A phenylalanine on one strand of the target, an Hsp20 type chaperone from Halobacteria, stood out among the smaller valine, alanine and isoleucine side chains of a hydrophobic patch. Around this patch lay strands with accessible backbone and loops bearing charged residues.

Target sequence: MSDLRKFGESAANAVLERVGRGVSQMQEYKPLAYDLLESEDAYLVVFDAPGARAEDVQVRFLDGEVEIRIDRFRDFHEGFEMRFPGRGLTLSGSAALPSDAAVEAAEGTATVNKNGTLEIRIPKDGRASDIAVTEQADEEETRDEEETTPDEASEDGFGDVDGRDA

Starting minibinder of 71 residues: MTVKEKILEALKEKGLDVSIDDVKFNTFPVKDEDEPFLFRNGWFEDDEAYYFIRAARIGDDYKFKLYRRPN

Folding the sequences together gives this model.
Amino acid sequence: MSDLRKFGESAANAVLERVGRGVSQMQEYKPLAYDLLESEDAYLVVFDAPGARAEDVQVRFLDGEVEIRIDRFRDFHEGFEMRFPGRGLTLSGSAALPSDAAVEAAEGTATVNKNGTLEIRIPKDGRASDIAVTEQADEEETRDEEETTPDEASEDGFGDVDGRDA
Amino acid sequence: MTVKEKILEALKEKGLDVSIDDVKFNTFPVKDEDEPFLFRNGWFEDDEAYYFIRAARIGDDYKFKLYRRPN
């Protein structure tokens, strides 16, 4: 009787754990939502980044797009057992700047805020902005597409988070 | 010496002799709000593993953490 009850509880726990991993994988496939904002001198991209820390962020700017990946971890909770690992651990997203954006990508910065957002500020190219104000949009198609560094695809974001199971 | 060059030096000390062109790096430094540390992370892959290097600037010092994930 007690062995059958313990077996039933173990089986139920295994099912919950498997369902939780399915939920976490669904979150990992969904791109992080973002806002794109613009000021006179910069673009700001704000990603949802729950539980992220700066040390776990990969950020690249390629072909006018900001690409991010975050490998977050579960904290250890002494005395607790995992039953439903439903939080995704490898999260990613991307945000395209306007096609006519002229930016100084090397001067960009990224900040992980305590409220669970990742803010990426990319200054506009001051010289390009001055010229554009002077006369017009004929510059926007050619100058906004300055290549930055390498275009290699970075591999990616599949869910290897290092086996940190909490 | 740049953080990128320090990363390559640290990798070479671990027996990993890779070109700077084969390593991908954060385009921007990343920091936590109200924290002074700036992170310029790097990553690369070879036939055996994926490597992820965290590089933090702490005052005048740099701190590196290497993770390796076998294929």
């Amino acid at each position: 009787m007690s062995d059958l009850r313990k077996f039933g509880e173990s089986a139920a726990n295994a099912v919950l754990e498997r369902v939780g991993r399915g939920v976490s994988q669904m979150q990992e496939y969904k791109p992080l939502a973002y806002d794109l904002l613009e000021s006179e001198d910069a673009y700001l991209v704000v990603f949802d980044a729950p539980g992220a820390r700066a040390e776990d962020v990969q950020v690249r700017f390629l072909d006018g797009e900001v690409e991010i990946r975050i490998d977050r971890f579960r904290d250890f909770h002494e005395g607790f057992e995992m039953r439903f690992p439903g939080r995704g651990l490898t999260l990613s997203g991307s945000a395209a700047l306007p096609s006519d954006a002229a930016v100084e990508a090397a001067e960009g910065t990224a900040t992980v805020n305590k409220n669970g957002t990742l803010e990426i500020r990319i200054p506009k190219d001051g010289r390009a902005s001055d010229i554009a104000v002077t006369e017009q949009a004929d510059e926007e198609e050619t100058r906004d597409e300055e290549e930055t560094t390498p275009d290699e695809a970075s591999e990616d974001g599949f869910g290897d988070v290092d086996g940190r199971d909490a | 010496m740049t953080v990128k060059e320090k990363i390559l030096e640290a990798l070479k000390e671990k027996g990993l002799d890779v070109s700077i062109d084969d390593v991908k790096f954060n385009t921007f430094p990343v920091k936590d709000e109200d924290e002074p540390f700036l992170f310029r992370n790097g990553w690369f892959e070879d036939d055996e593993a994926y490597y992820f290097i965290r590089a933090a600037r702490i005052g005048d010092d740099y701190k590196f953490k290497l993770y390796r994930r076998p294929n």

In the starting model, binder residues 26 to 34 ran along the site, forming backbone hydrogen bonds with target Val59, Ala110 and Val112 and passing that phenylalanine, Phe61. Side chains from the binder's sheet and a nearby loop faced target residues 54 to 60. All structures and binding outcomes here were computational estimates, and none was measured. Each mutant was made from the best design so far, the incumbent, and compared with it; substitutions always refer to the binder.

Met1Pro/Phe39Tyr changed the N-terminus, which had no steady target contact, and a loop residue lying against target Ala54 and Glu55. Predicted affinity rose, and the mutant became the incumbent. The binder shifted, with Tyr39 keeping the same partners and Pro1 remaining free. Tyrosine retains the ring and adds a hydroxyl that may suit this polar loop, but the contacts did not reveal which substitution helped.

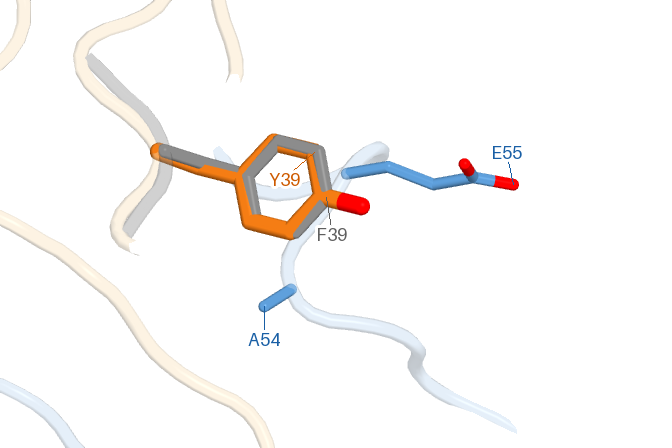
Phe39Tyr beside target Ala54 and Glu55, with the old side chain gray, the new one orange and target residues blue. The close-ups each come from a single predicted structure, whose polar contacts are dashed; the text goes by what most predictions agree on, which may be fewer bonds.

In Phe28His/Trp43Gln, two aromatic residues were replaced. Phe28 had nestled among target Val59, Phe61, Ala105, Gly108, Thr109 and Ile120, while Trp43 had covered target Gln58 and Arg60. The mutant ranked far worse. His28 touched only Gly108 and the backbone of Ala105, to which it hydrogen-bonded, and Gln43 bonded to target Gln58 and Arg69. These polar interactions probably could not repay the loss of buried hydrophobic surface.

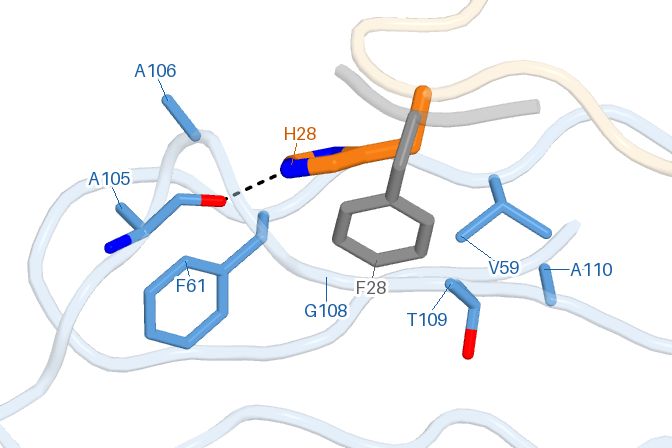
Phe28His among target Val59, Phe61, Ala105 and Gly108.

Glu33Asp/Tyr39Leu shortened a residue lying along target Val112, Asn113 and Lys114 and removed the ring beside target Ala54 and Glu55. The modelled interface deteriorated sharply. Both new residues kept their predecessors' partners, and binder Asp32 even gained a salt bridge to target Arg53, although binder Lys31 lost contact with target Thr111. The contacts explained little, but leucine may have covered the loop less well than a flat ring.

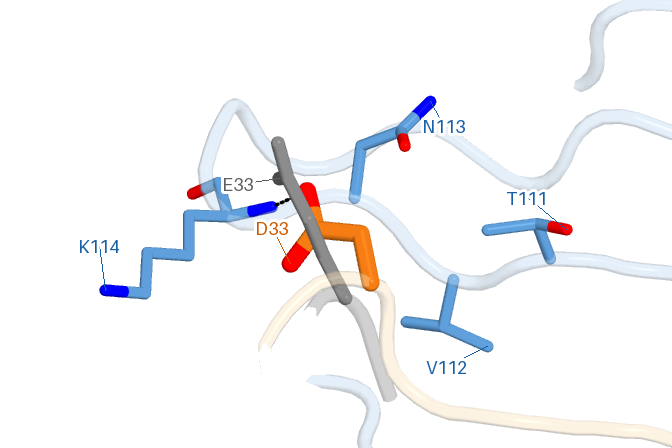
Glu33Asp alongside target Thr111, Val112, Asn113 and Lys114.

Phe28Leu/Asp32Glu altered the phenylalanine in the hydrophobic patch and an aspartate hydrogen-bonded to the backbone of target Ala54. By the model, this mutant was much less likely to bind. Glu32 preserved the hydrogen bond and also touched target Arg53, whereas Leu28 reached only target Val59 and Gly108. Incomplete filling of the patch was the likelier cause, though the longer acid may have contributed.

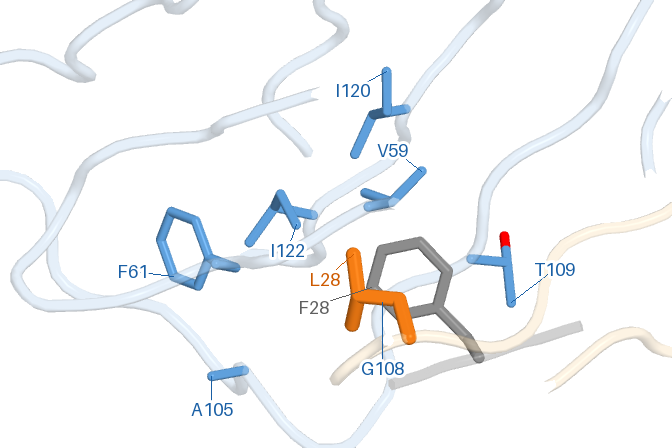
Phe28Leu with target Val59, Phe61, Gly108 and Ile120.

Lys31Arg/Tyr50Phe involved two strand residues. Lys31 had paired its backbone with target Ala110 and Val112 and touched Thr111, and Tyr50 had hydrogen-bonded to target Gln58. Predicted affinity fell. Arg31 reproduced the lysine's contacts, but Phe50, lacking the hydroxyl, gave up the bond and rested against target Arg69. That loss plausibly accounted for the decline, which came despite a new salt bridge from the binder's own Arg69 to target Asp71.

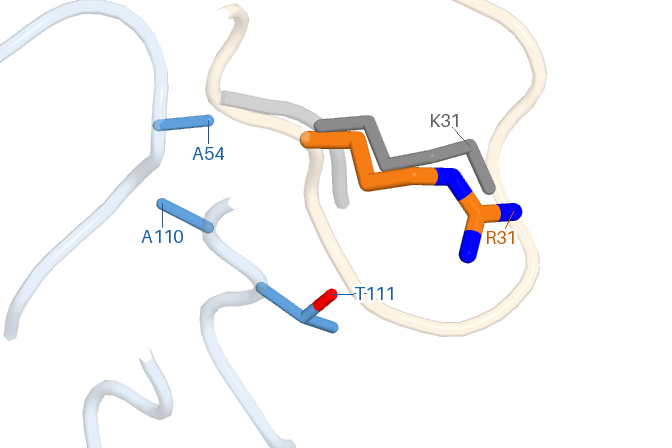
Lys31Arg near target Ala54, Ala110 and Thr111, with the old binder laid onto the new pose.

Asp32Ile/Trp43Gln exchanged the aspartate bonded to target Ala54 and the tryptophan over target Gln58 and Arg60. The mutant ranked far below the incumbent and could not be placed reliably on the target. Isoleucine has no side-chain group for hydrogen bonding and glutamine offers much less surface than an indole, so two separate supports may have weakened together.

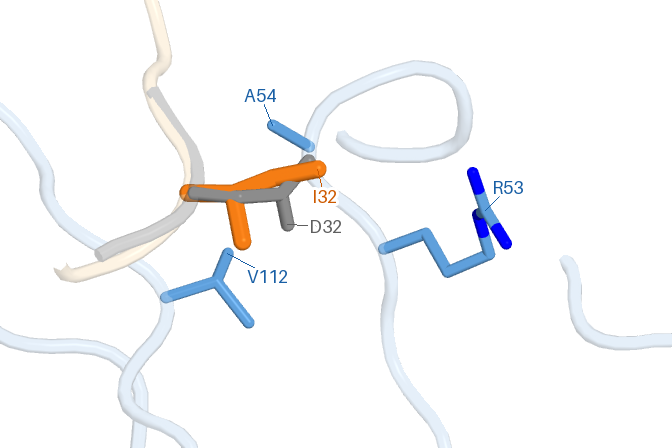
Asp32Ile near target Arg53, Ala54 and Val112, with the mutant laid onto the earlier pose.

In Phe28Leu/Arg54Tyr, the residue in the hydrophobic patch changed along with an arginine that had touched target Glu55 and formed a salt bridge with Asp56. A large fall in predicted affinity followed. Leu28 contacted target Val59, Phe61 and Gly108 but missed Ala105, Thr109 and Ile120, while Tyr54 stayed against Glu55 without the salt bridge. Reduced packing and the loss of a countercharge for the acidic loop were both credible causes.

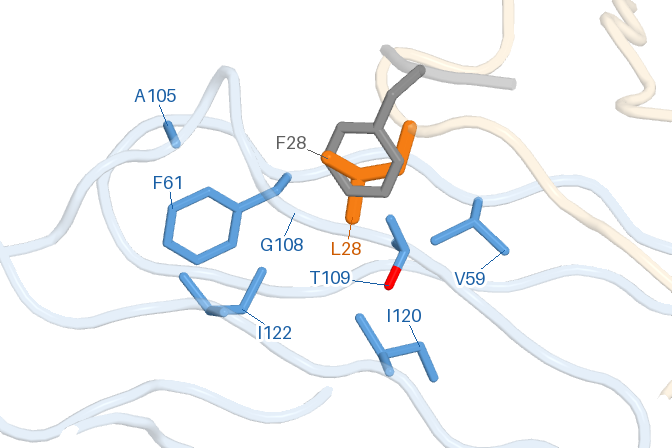
Phe28Leu among target Val59, Phe61, Ala105 and Ile120, with the old binder laid onto the new pose.

Lys24Arg/Asp32Val replaced a lysine lying against the similarly charged target Arg60, together with the aspartate at target Ala54. The modelled interface deteriorated greatly. Arg24 left the two positive charges close together, and Val32 only grazed the target, without the hydrogen bond. In the shifted pose, the salt bridge of binder Arg54 moved from target Asp56 to Glu55. Losing the bond to Ala54 may have loosened the hold on this loop.

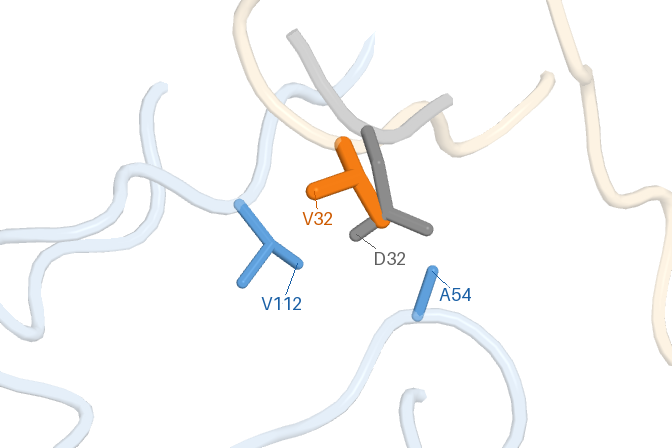
Asp32Val beside target Ala54 and Val112, with the old binder laid onto the new pose.

Phe25Trp/Asn26Val/Val30Phe/Trp43Tyr spanned much of the site. Phe25 had brushed target Val59 and Arg60, Asn26 had bonded to the Val59 backbone, Val30 had sat between target Ala54, Val57 and Ala110, and Trp43 had covered Gln58 and Arg60. The model rated this mutant far less likely to bind and gave no trustworthy pose. Crowding by a ring in the space occupied by Val30 was one possible explanation, inseparable from the other changes.

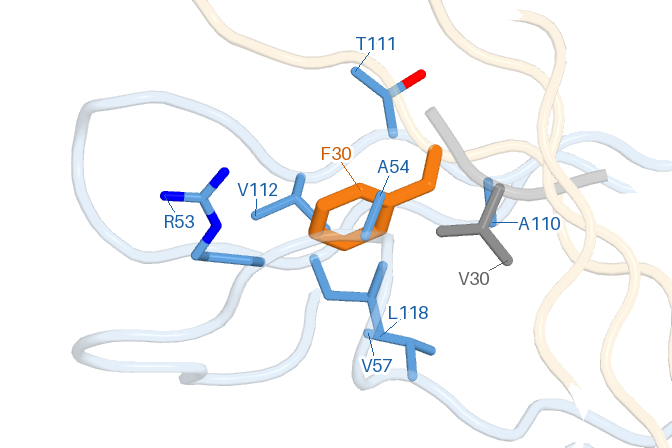
Val30Phe among target Ala54, Val57 and Ala110, with the mutant laid onto the earlier pose.

Thr27Trp/Phe28Val/Trp43Asn/Arg54Tyr changed a threonine running along target Val59, Arg60 and Phe61, as well as the residues facing the hydrophobic patch, target Gln58 and the acidic loop. Predicted affinity dropped steeply, and no dependable complex emerged. Shrinking two aromatic side chains and removing a positive charge probably stripped away too much of the interface, whatever the tryptophan did.

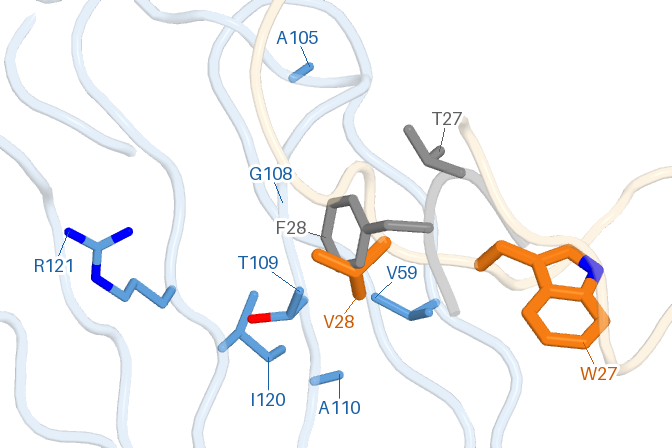
Phe28Val and Thr27Trp near target Val59, Ala105 and Ile120, with the mutant laid onto the earlier pose.

Of the residues changed in Lys14Phe/Thr27Ala/Arg57Gln/Asp61Glu, only Thr27 had steadily touched the target, pairing with the backbone of Val59, leaning on Arg60 and Phe61, and hydrogen-bonding to the Phe61 backbone. This mutant ranked better, and all four substitutions passed into the new incumbent. Ala27 retained the pairing and packing without the bond to Phe61, suggesting that the hydroxyl was dispensable. No new contact explained the gain, which could also have arisen from the substitutions outside the interface.

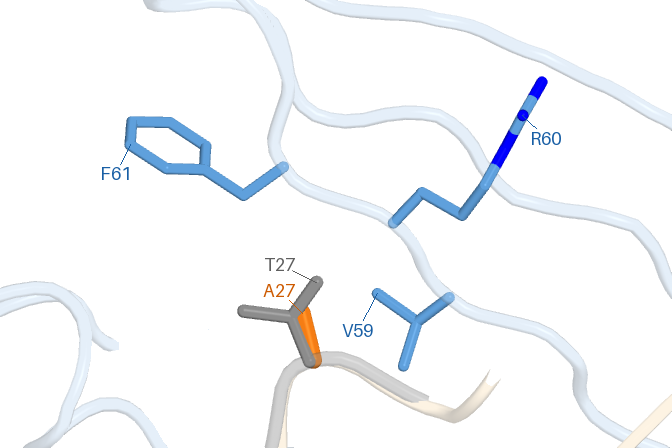
Thr27Ala against target Val59, Arg60 and Phe61, with the old binder laid onto the new pose.

Pro1Phe/Glu13Asn affected the N-terminus and the helix, neither residue having a lasting target contact. Predicted affinity was essentially unchanged, and the incumbent was kept. Although the pose shifted, the new side chains also found no steady partner, consistent with a minor role for these positions.

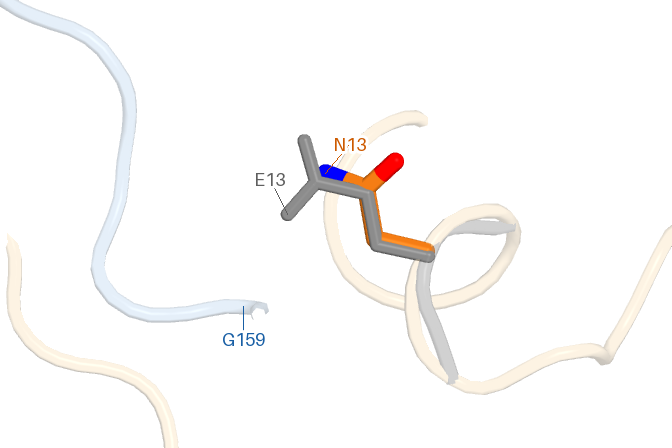
Glu13Asn and target Gly159, with the old binder laid onto the new pose.

Val30Arg/Trp43Lys/Gln57Ser/Tyr62His replaced the valine between target Ala54, Val57 and Ala110, the tryptophan over target Gln58 and Arg60, and two residues outside the interface. It ranked far worse, and its position on the target was uncertain. Arginine would be hard to accommodate in a small nonpolar space, and Lys43 might have been repelled by Arg60.

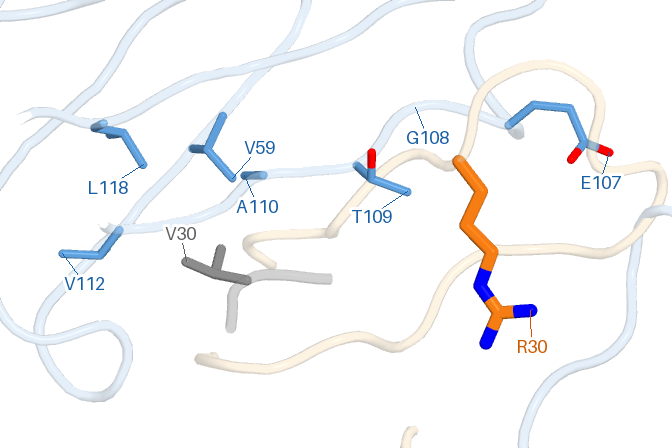
Val30Arg near target Val59, Ala110 and Val112, with the mutant laid onto the earlier pose.

In Asn26Asp/Tyr39Met/Arg40Leu/Arg54Tyr, the original asparagine had bonded to the backbone of target Val59, Tyr39 and Arg54 had together covered target Ala54 to Asp56, and Arg40 had lacked a steady partner. Binding became much less likely, by the model, with no reliable pose. Removing two positive charges and adding a negative one may have suited the acidic loop poorly, as may the loss of the ring at position 39.

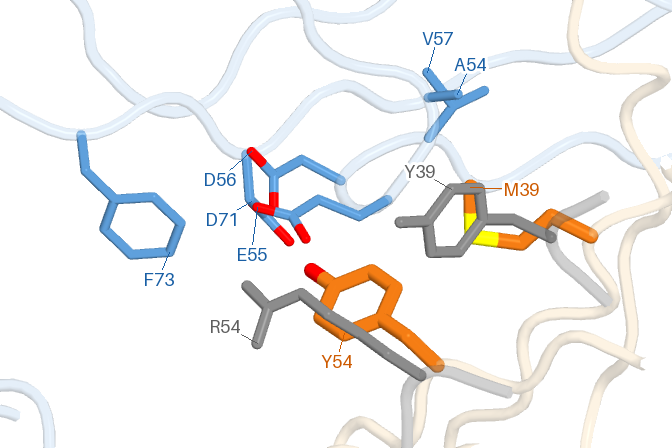
Tyr39Met and Arg54Tyr near target Ala54, Glu55 and Asp56, with the mutant laid onto the earlier pose.

Tyr39Ile/Gln57His altered the tyrosine beside target Ala54 and Glu55 and a glutamine with no stable contact. The modelled interface deteriorated markedly. Ile39 kept both partners and His57 acquired none, but the binder shifted and its Phe52 lost contact with target Asp56. Together with the leucine and methionine mutants, this suggested a preference for an aromatic ring at position 39, although none tested it alone.

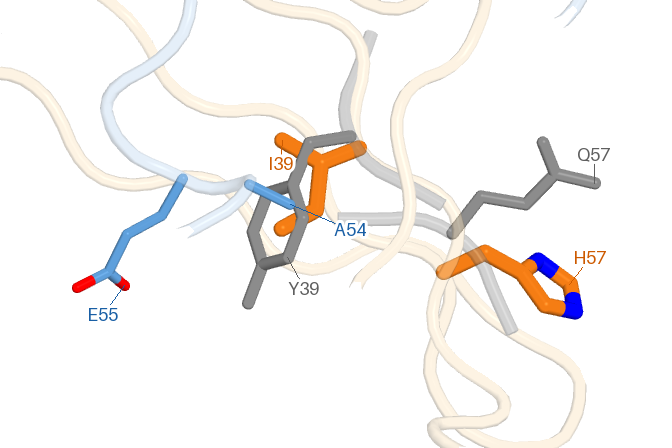
Tyr39Ile and Gln57His with target Ala54 and Glu55, the old binder laid onto the new pose.

Phe14Ala/Phe52Gln/Asp60Ile/Leu66Ile included one interface residue, Phe52, which had rested on target Asp56 and Gln58. Predicted affinity fell substantially. Gln52 made only glancing contacts, and binder Asn41 lost its hydrogen bond to the backbone of target Glu55. The ring had probably helped seat the sheet, though the other substitutions could have disturbed the binder's fold.

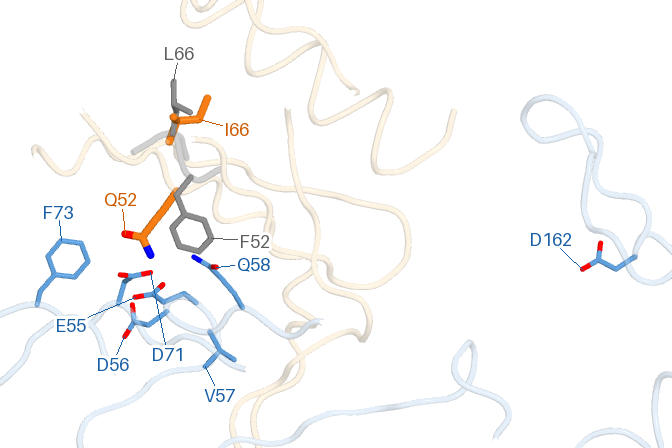
Phe52Gln and Leu66Ile with target Glu55, Asp56, Gln58 and Phe73.

Pro29Leu/Tyr62Lys changed a proline whose backbone bonded to target Ala110 and a tyrosine outside the interface. The mutant ranked much worse. Leu29 maintained that bond and Lys62 found no steady partner, but the pose moved, costing binder Asn26 its packing against target Val59 and binder Asn41 its bond to target Glu55. Proline may have held the loop in a favorable shape, or Tyr62 may have supported the fold; the contacts did not decide between these.

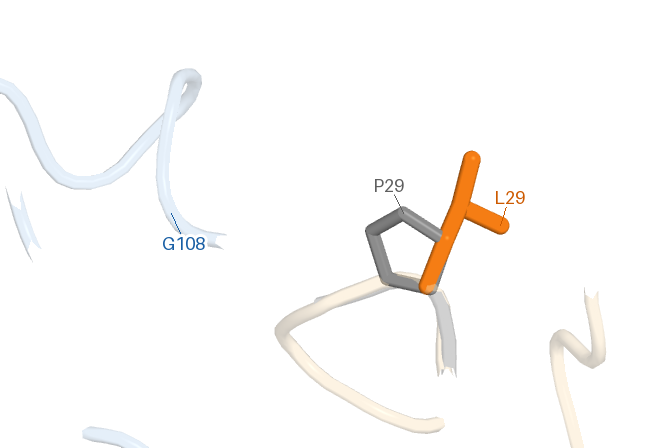
Pro29Leu beside target Gly108.

The best design overall was therefore the incumbent carrying Met1Pro/Lys14Phe/Thr27Ala/Phe39Tyr/Arg57Gln/Asp61Glu. It ranked far better than the start, and its interface was predicted with confidence.

Final sequence: PTVKEKILEALKEFGLDVSIDDVKFNAFPVKDEDEPFLYRNGWFEDDEAYYFIRAAQIGDEYKFKLYRRPN

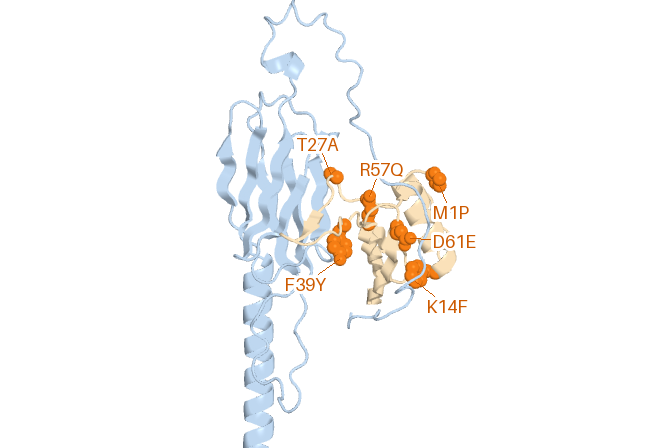
The final complex, with the target pale blue, the binder pale orange and side chains differing from the start as orange spheres.

The predictions favored a binder that paired its backbone with target Val59, Ala110 and Val112 through positions 27, 29, 31 and 33. Along that segment, alanine sufficed at 27, while the preferred designs held a phenylalanine at 28 to fill the hydrophobic patch, a proline at 29, a compact nonpolar valine at 30, and hydrogen-bonding asparagine and aspartate at 26 and 32. Facing target residues 54 to 60, they had aromatic rings at 39, 43 and 52, a tyrosine hydroxyl at 50 for target Gln58, and an arginine at 54 for target Asp56. Because substitutions always came in groups, these individual assignments remained inferences. On that footing, the model argued against smaller or polar residues at 28, bulk or charge at 30, nonpolar residues at 32, removal of the interface rings, and loss of the positive charge opposite the acidic loop.